The target is a WLM domain-containing protein from Alphaproteobacteria, or possibly one domain of it: MNANFQINVGDWKTKPAALTRLKPVSGSDYQKLRQCRWKLIKLARERPACNAYFLSLPNHRSLTSLLGDSSIWVSLVEPCPFNYGESWEAHNAIGVTALALVSGQQQLLATLVHEFAHINGVDSSGHSAELAALACGFGNWKELLTGEDDPDTPYDPSING

The starting design is a 63-residue minibinder: QHHYFKEPTKKSAKLTAKLVREEFGNPEDAYKDYLETHPDLKDPRDKRILKKIYEAVKKEMEK

In silico complex, binder last:
């Protein structure tokens, strides 16, 4: 099994022209993303609740399926100092920001899970991305202020759990 | 089309301030550039959080 989502190192030959802010990753950033890809693949295999939650999302794909989809590309998105990640569902594209890349491995893992939830159709739920992160082992439930209706939920991926 | 913001913390504001200083020199230019490069940012919740982040970064850079 060698089909996985792709990390753009300058080899995205079919990159949509409209995605002008998506750039190749290099050096230590590439290594950070490779390590995160391996850890997410292992995590999805080891946590059935993670895949089960992803299957409940609007596009009905497990995290394992998303991680194995080589039509999905992860790039650096810049300049973007104020957020952690961006996604373009119509293009199967994910961008991680410099902030995500310098905030520690747990934050980078949580960012990827969050963006994969958006590739899986999350756009109107107020809590679906937070619940995806929780189901996959990132953050903890007590970081949600109310747990059901706060779109600005206090989930903080910089806290290791 | 989706933007992943979080409420700012002391740690995240310091990291963001470093990036803003390196890329833009000041937080006002970074904020203006962000709005210009994200015309699709229309959700009032995202706008509110972005403003909180900007204010936290501005305060951090005044130190």
């Amino acid at each position: 099994m060698n089909a996985n989502f792709q990390i753009n190192v300058g080899d995205w030959k079919t990159k949509p022209a409209a995605l002008t802010r998506l750039k190749p990753v290099s050096g230590s950033d590439y290594q950070k993303l490779r390590q995160c890809r391996w850890k997410l693949i292992k995590l999805a295999r080891e946590r059935p609740a993670c895949n089960a939650y992803f299957l409940s999302l609007p596009n009905h794909r497990s995290l394992t399926s998303l991680l194995g989809d080589s039509s999905i590309w992860v790039s650096l998105v810049e300049p973007c100092p104020f957020n952690y990640g961006e996604s373009w569902e119509a293009h199967n594209a994910i961008g991680v920001t410099a902030l995500a890349l310098v905030s520690g491995q747990q934050q980078l893992l949580a960012t990827l899970v969050h963006e994969f939830a958006h590739i899986n159709g999350v756009d109107s739920s107020g809590h679906s991305a937070e619940l995806a992160a929780l189901a996959c082992g990132f953050g903890n439930w007590k970081e949600l202020l109310t747990g059901e209706d706060d779109p600005d939920t206090p989930y903080d991926p910089s806290i290791n759990g | 089309q989706h933007h992943y913001f979080k409420e700012p913390t002391k740690k995240s504001a310091k990291l963001t301030a470093k990036l803003v200083r390196e890329e833009f020199g000041n937080p006002e230019d970074a904020y203006k550039d962000y709005l210009e490069t994200h015309p699709d940012l229309k959700d009032p919740r995202d706008k509110r959080i972005l403003k909180k982040i900007y204010e936290a970064v501005k305060k951090e850079m005044e130190k």

The binder has a short strand and three helices. Its strand, carrying H2 and Y4, pairs backbone to backbone with the target's strand at Y84, G85 and S87. Its helices gather around P81 and F82 on a target loop, and the first also lies against the target's helical A98, L99, V102 and S103.

All structures and binding outcomes here are computed predictions, not measurements. Each round makes substitutions in the incumbent, the best design so far.

May I ask whether S12→M, T37→D and R45→F are bad news for binding? Yes, predicted binding weakens, and the starting design stays. In the first helix, M12 settles against the target's Y84 and L99, which serine only grazed. In the second, D37 makes fuller contact with the target's R21. Position 45, in the third, has no lasting partner before or after. These contacts do not explain the loss.

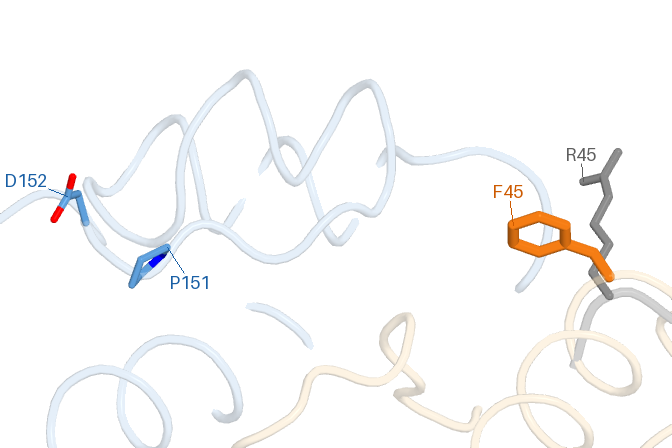
R45→F is shown with target residues P151 and D152, the old side chain in gray, the new in orange and the target's residues in blue. Only one of the repeated predictions is pictured each time, with dashes for its possible hydrogen bonds; a bond that most other predictions lack is treated as absent in the text.

Would Q1→M with E23→M hurt the binder's grip? No, it is predicted to improve it, and this variant becomes the incumbent. At the binder's tip, glutamine only brushed the target's S87 and W88, whereas M1 lies against E86 and W88. In the first helix, E23 sat near the target's similarly charged E78, while M23 rests on the target's P81. Relief of repulsion and added nonpolar contact are both plausible causes, and the pair cannot separate them.

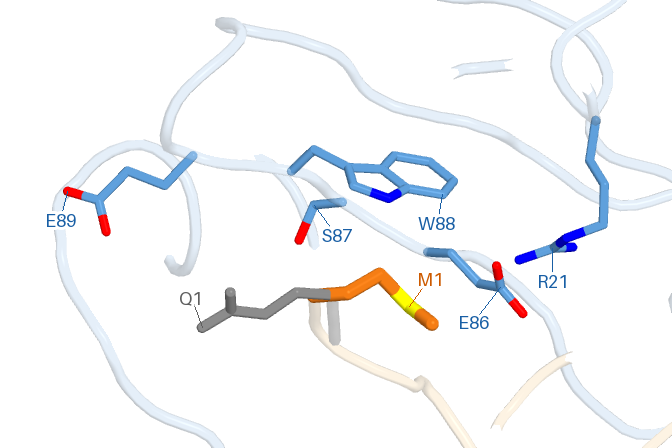
Q1→M is shown with target residues R21, E86, S87, W88 and E89.

Which word fits M23→F with A30→R: beneficial, detrimental or neutral? Detrimental, by a large predicted margin. F23 gives up methionine's hold on the target's P81. In the second helix, R30 reaches the target's P81 as well as F82, but the binder's V20 and Y34 lose F82, even as its Y31 gains it and Y34 finds other partners. A long, charged side chain in alanine's place may disturb the fit around that ring.

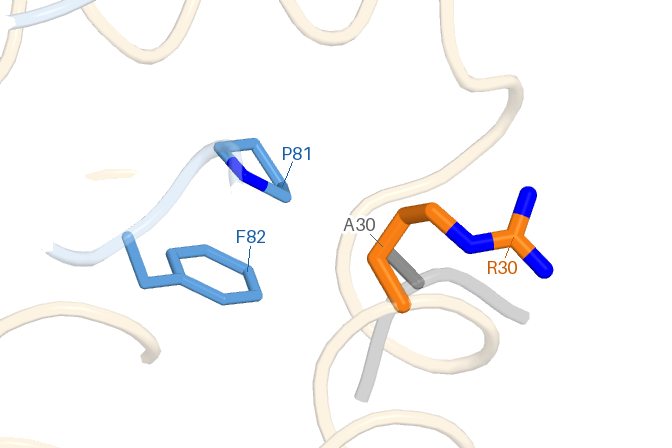
A30→R is shown with target residues P81 and F82.

Is the variant with L19→Y and Y34→P better than the incumbent, worse or the same? Far worse in the prediction, which cannot place it reliably on the target. The binder's L19 had rested against the target's A98 and L99, while Y34 touched the target's C80 and F82 and hydrogen-bonded to N83. Tyrosine may be too bulky at 19, and proline, lacking a backbone amide hydrogen, may disrupt the second helix.

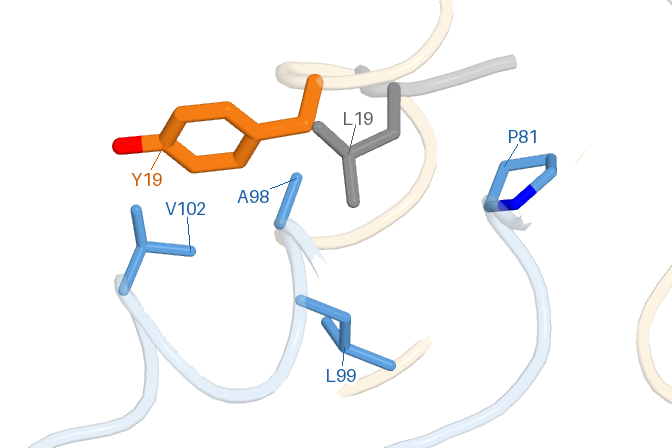
L19→Y is shown with target residues P81, A98, L99 and V102.

What happens to binding if we go with M1→F, F5→H and M23→Q? It is predicted to weaken. F1 keeps methionine's partners, the target's E86 and W88. Just past the binder's strand, H5 retains the target's N83 but loses F82, and Q23 trades the target's P81 for a hydrogen bond to E78. Despite some new contacts elsewhere, thinner nonpolar cover on the target loop may be the cost.

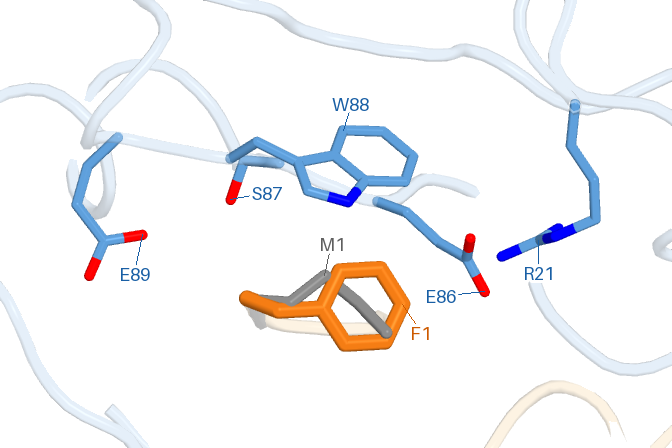
M1→F is shown with target residues R21, E86, S87, W88 and E89.

Are E7→G, L15→A and M23→R bad news for the binder? Yes, its computed binding is weaker. G7 loses the loop glutamate's contact with the target's T146 and G147. A15 only skims the target helix, where leucine lay against V102 and S103. R23 exchanges the target's P81 for a salt bridge with E78, but whatever that charge pair contributes, it does not rescue the combination.

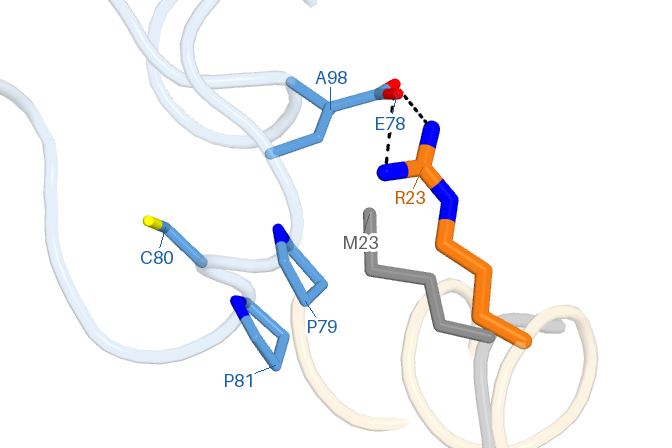
M23→R is shown with target residues E78, P79, C80, P81 and A98.

Would M1→L with H2→Q loosen the binder's hold? Yes, binding is expected to weaken. L1 still meets the target's E86 and W88. Q2 preserves the strand pairing with the target's S87 and the contacts with H118 and D123, although its hydrogen bond to S124 now goes to the backbone. Such similar contacts leave the decline unexplained.

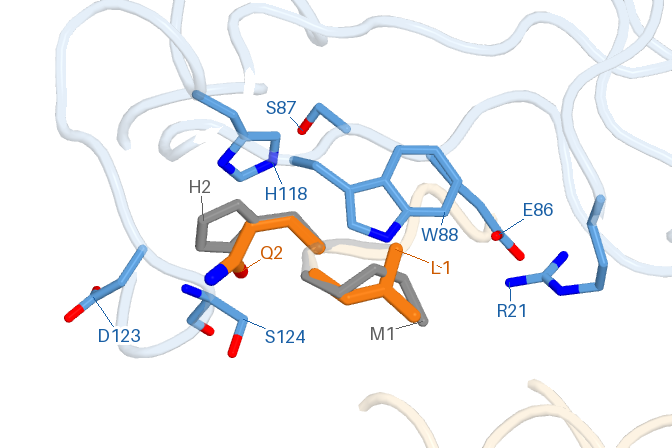
H2→Q and M1→L are shown with target residues including E86, S87, W88, H118 and S124.

Should we call T16→E with A30→L beneficial, detrimental or neutral? Strongly detrimental, according to the prediction. Both positions still touch the target's F82, and E16, in the first helix, adds a hydrogen bond to its backbone. Yet the binder's V20 loses the target's P81 and F82, and M23 loses P81 too. The larger side chains may prop the helix away from the target loop.

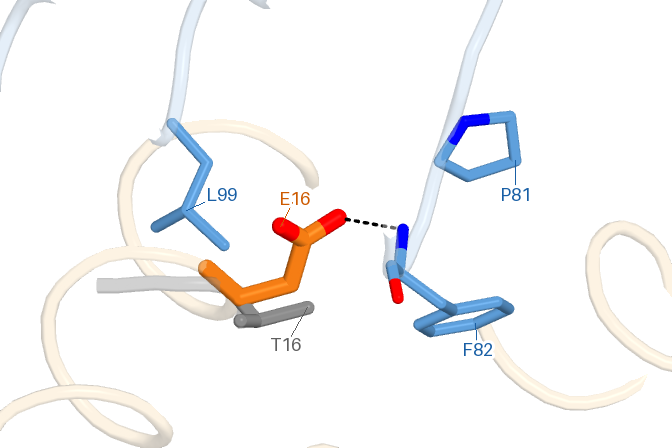
T16→E is shown with target residues P81, F82 and L99.

Can you tell me whether L19→V, M23→F and Y34→H leave binding better, worse or the same? Worse, as modelled. V19 touches the target's P81 and A98 but no longer L99, and F23 slips off P81. H34 keeps the target's F82 while giving up tyrosine's contact with C80 and hydrogen bond to N83. Each position loses something, so the blame may be shared.

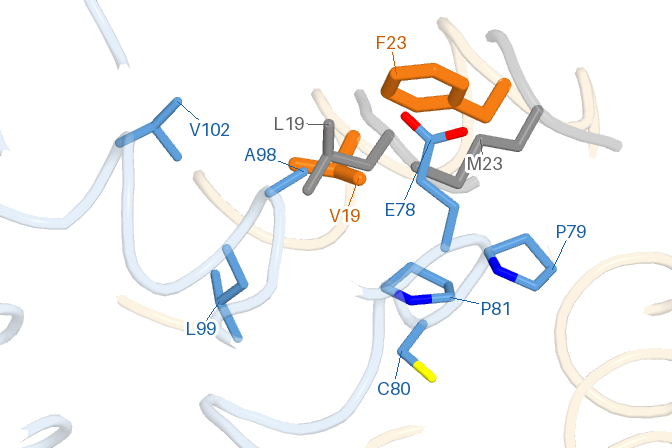
L19→V and M23→F are shown with target residues including E78, P81, A98 and L99.

What becomes of binding with S12→G and L50→R? It is predicted to fall sharply, and no trustworthy bound arrangement emerges. The binder's S12 had only fleeting contact with the target, but L50, in the third helix, sat against the target's F82. Arginine would bring a charge into that nonpolar cluster, while glycine may destabilize the first helix.

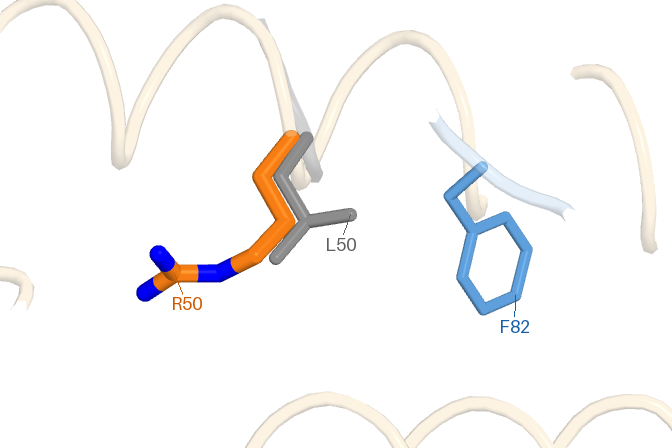
L50→R is shown with target residue F82, the variant superimposed on the earlier design's pose.

Do M23→Q and D33→N spell bad news for binding? Yes, the prediction is weaker. Position 33, in the second helix, just brushes the target's P79 either way. Q23 hovers near the target's E78 through P81 and A98 without reproducing methionine's firm seat on P81. That makes position 23 the likelier cause, although removing the charge at 33 could also matter.

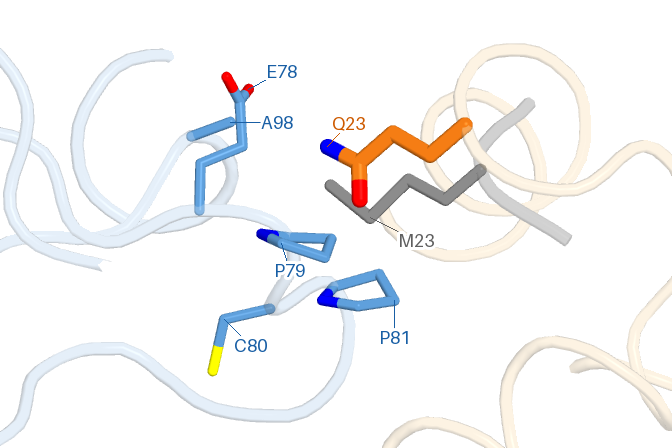
M23→Q is shown with target residues E78, P79, C80, P81 and A98.

Would P27→V with Y31→F hurt the grip on the target? No, predicted binding holds about steady, and the incumbent stays. Both second-helix positions go from grazing the target's F82 to resting against it, and the binder's H38 gains packing against the target's E86. Extra contact does not automatically make a better design.

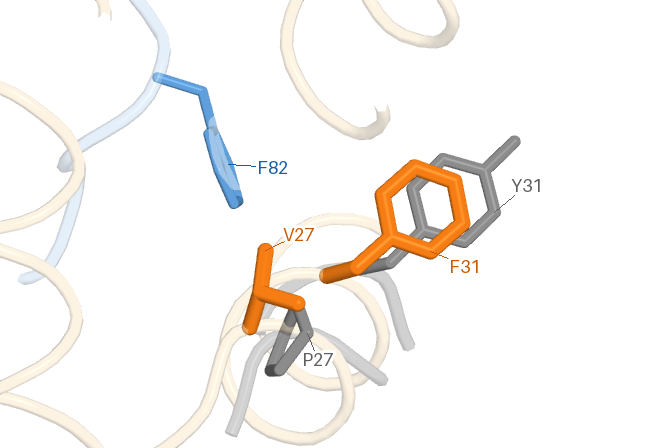
P27→V and Y31→F are shown with target residue F82.

Which would you choose for A17→V with P27→L: beneficial, detrimental or neutral? Beneficial in the prediction, so both are carried forward. Position 17 has no lasting target partner either way, while L27 presses on the target's F82, which proline scarcely reached. The binder's T16 also gains a hydrogen bond to the backbone of the target's P81, L19 gains contact with that proline, and Y34 closes on the target's N83. Leucine may complete the pocket around F82, though V17 could help indirectly.

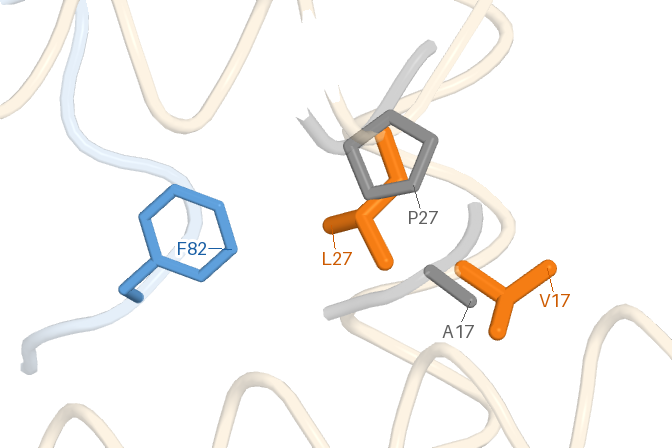
P27→L and A17→V are shown with target residue F82.

Is the variant with T16→I, M23→E and E55→L better than this new incumbent, worse or the same? Worse, by prediction. I16 keeps the target's F82 and reaches L99 but loses P81, including the backbone hydrogen bond that threonine made. E23 also leaves P81 and returns a negative charge to the region of the target's E78. Position 55 remains off the interface. A poorer hold on P81 is a reasonable explanation.

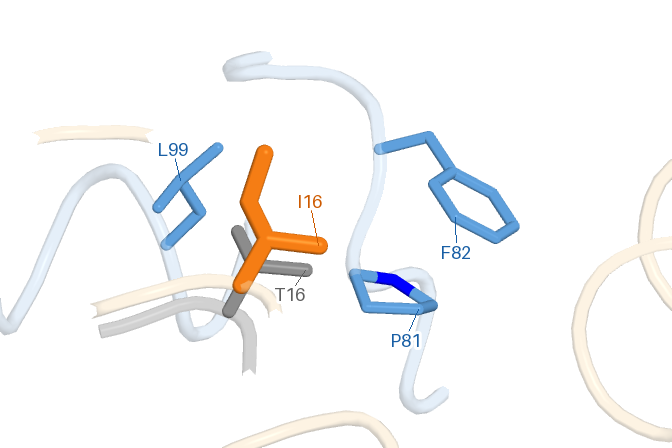
T16→I is shown with target residues P81, F82 and L99.

What happens if we take Y34→M and R45→Y? Modelled binding gets weaker, and the binder shifts on the target. M34 retains the target's F82 but drops C80 and N83. In this incumbent, R45 hydrogen-bonds to the target's H127 and the backbone of G126 and forms a salt bridge with E130, whereas Y45 finds no stable partner. Either set of lost polar links may have helped orient the binder.

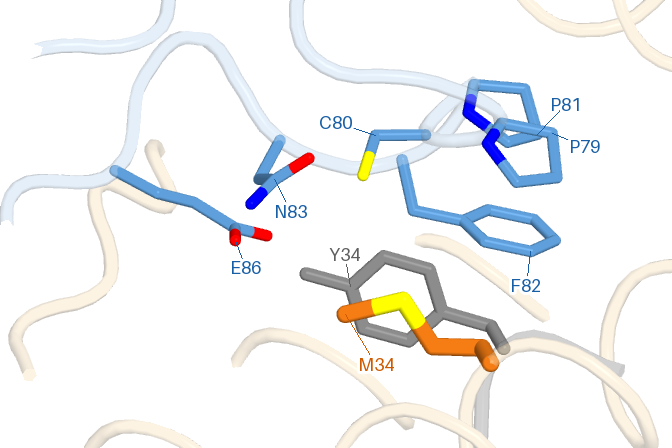
Y34→M is shown with target residues including C80, F82, N83 and E86.

May I ask whether Y4→K with L19→T is bad news? Yes, predicted binding is far weaker. K4 keeps the strand pairing and the same target neighbours, Y84, G85, T111 and H114, though a flexible, charged chain may replace a ring poorly. T19 retains the target's P81 but loses A98 and L99. The binder's V20 and M23 also leave P81, and L15 leaves the target's S103, suggesting that the first helix sits less well.

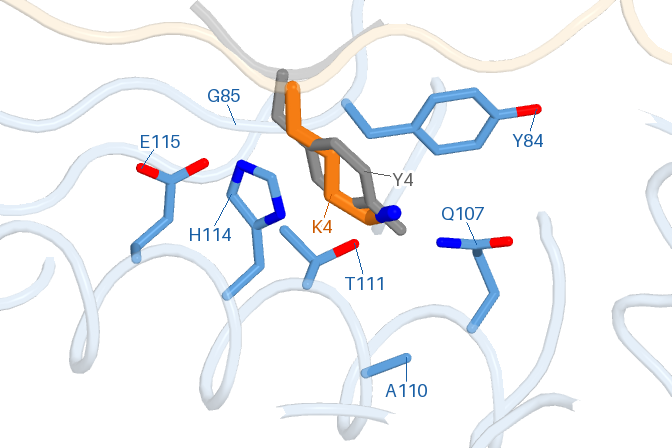
Y4→K is shown with target residues including Y84, G85, T111 and H114.

Would Y34→E, I49→M and K52→I weaken the binder's hold? Yes, that is the computed outcome. In the third helix, M49 gains the target's I159, while I52 loses a faint touch on P151. E34 keeps the target's F82 but surrenders C80 and N83, and it brings a negative charge near the target's E86. That repulsion and the lost hydrogen bond may outweigh the new contact.

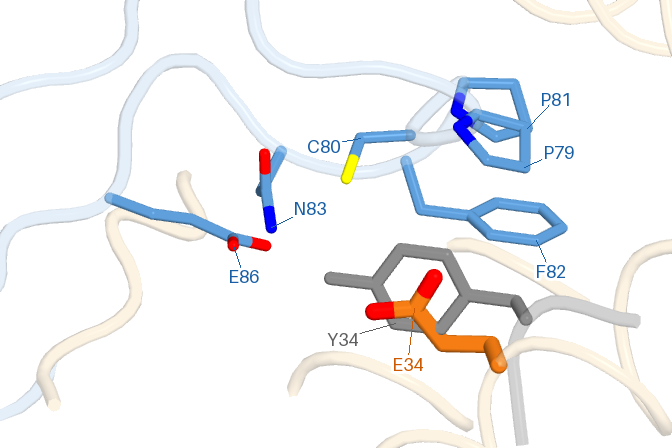
Y34→E is shown with target residues including C80, F82, N83 and E86.

Are H3→P, D43→N and A56→E together beneficial, detrimental or neutral? Beneficial, as predicted, and the variant becomes the incumbent. In the binder's strand, P3 rests on the target's E86, which histidine only skimmed. In a binder loop, N43 turns a glancing contact with the target's S124 into a hydrogen bond to its backbone. Position 56 stays off the interface, and the binder's H38 leaves the target's R21 and leans on E86. Proline may also stiffen the strand, but no substitution can be credited alone.

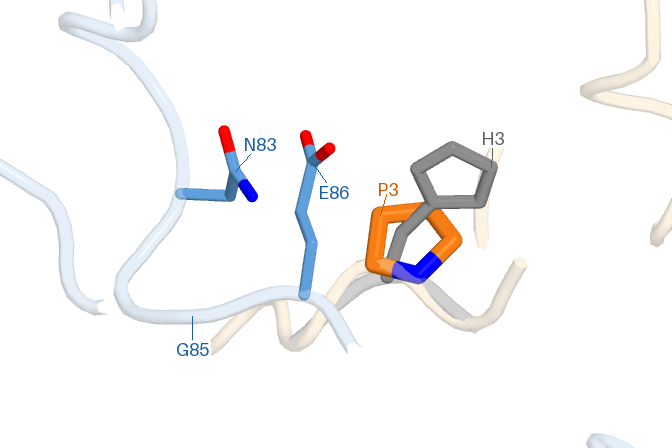
H3→P is shown with target residues N83, G85 and E86.

The best design overall carries Q1→M, H3→P, A17→V, E23→M, P27→L, D43→N and A56→E. It is predicted to bind far better than the start, with a confidently modelled interface.

Its sequence is: MHPYFKEPTKKSAKLTVKLVREMFGNLEDAYKDYLETHPDLKNPRDKRILKKIYEEVKKEMEK

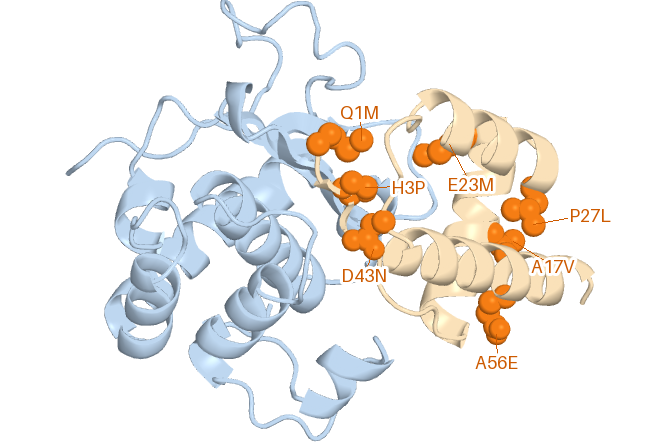
The whole final complex is shown with the target in pale blue, the binder in pale orange and the side chains that differ from the start as orange spheres.

What, then, does this target want? The predictions favor a close, largely nonpolar pocket around its P81 and F82, built from the binder's F5, T16, L19, V20, M23, F24, L27, A30, Y34, L50 and I53. They favor methionine at 23 against the target's proline, compact residues at 16 and 30, and tyrosine at 34, which combines packing with a hydrogen bond to the target's N83. Leucines at binder positions 15 and 19 cover the neighbouring target helix.

Along the target's strand, the favored binder pairs its backbone through H2 and Y4, with M1 and P3 against the target's E86. Polar residues serve around the edges: the binder's K6 meets the target's Q107 and D149, H38 meets E86, N43 meets S124, and R45 meets G126 and H127.

Because the substitutions come in groups, each single-position lesson is an inference. With that caution, the predictions disfavor binders with charge or extra bulk at 16, 30 or 50, shorter side chains at 15 or 19, tyrosine at 19, lysine at 4, or any of the tested replacements for M23 and Y34. They give little reason to trade a snug fit on the target's P81 and F82 for a new hydrogen bond or salt bridge.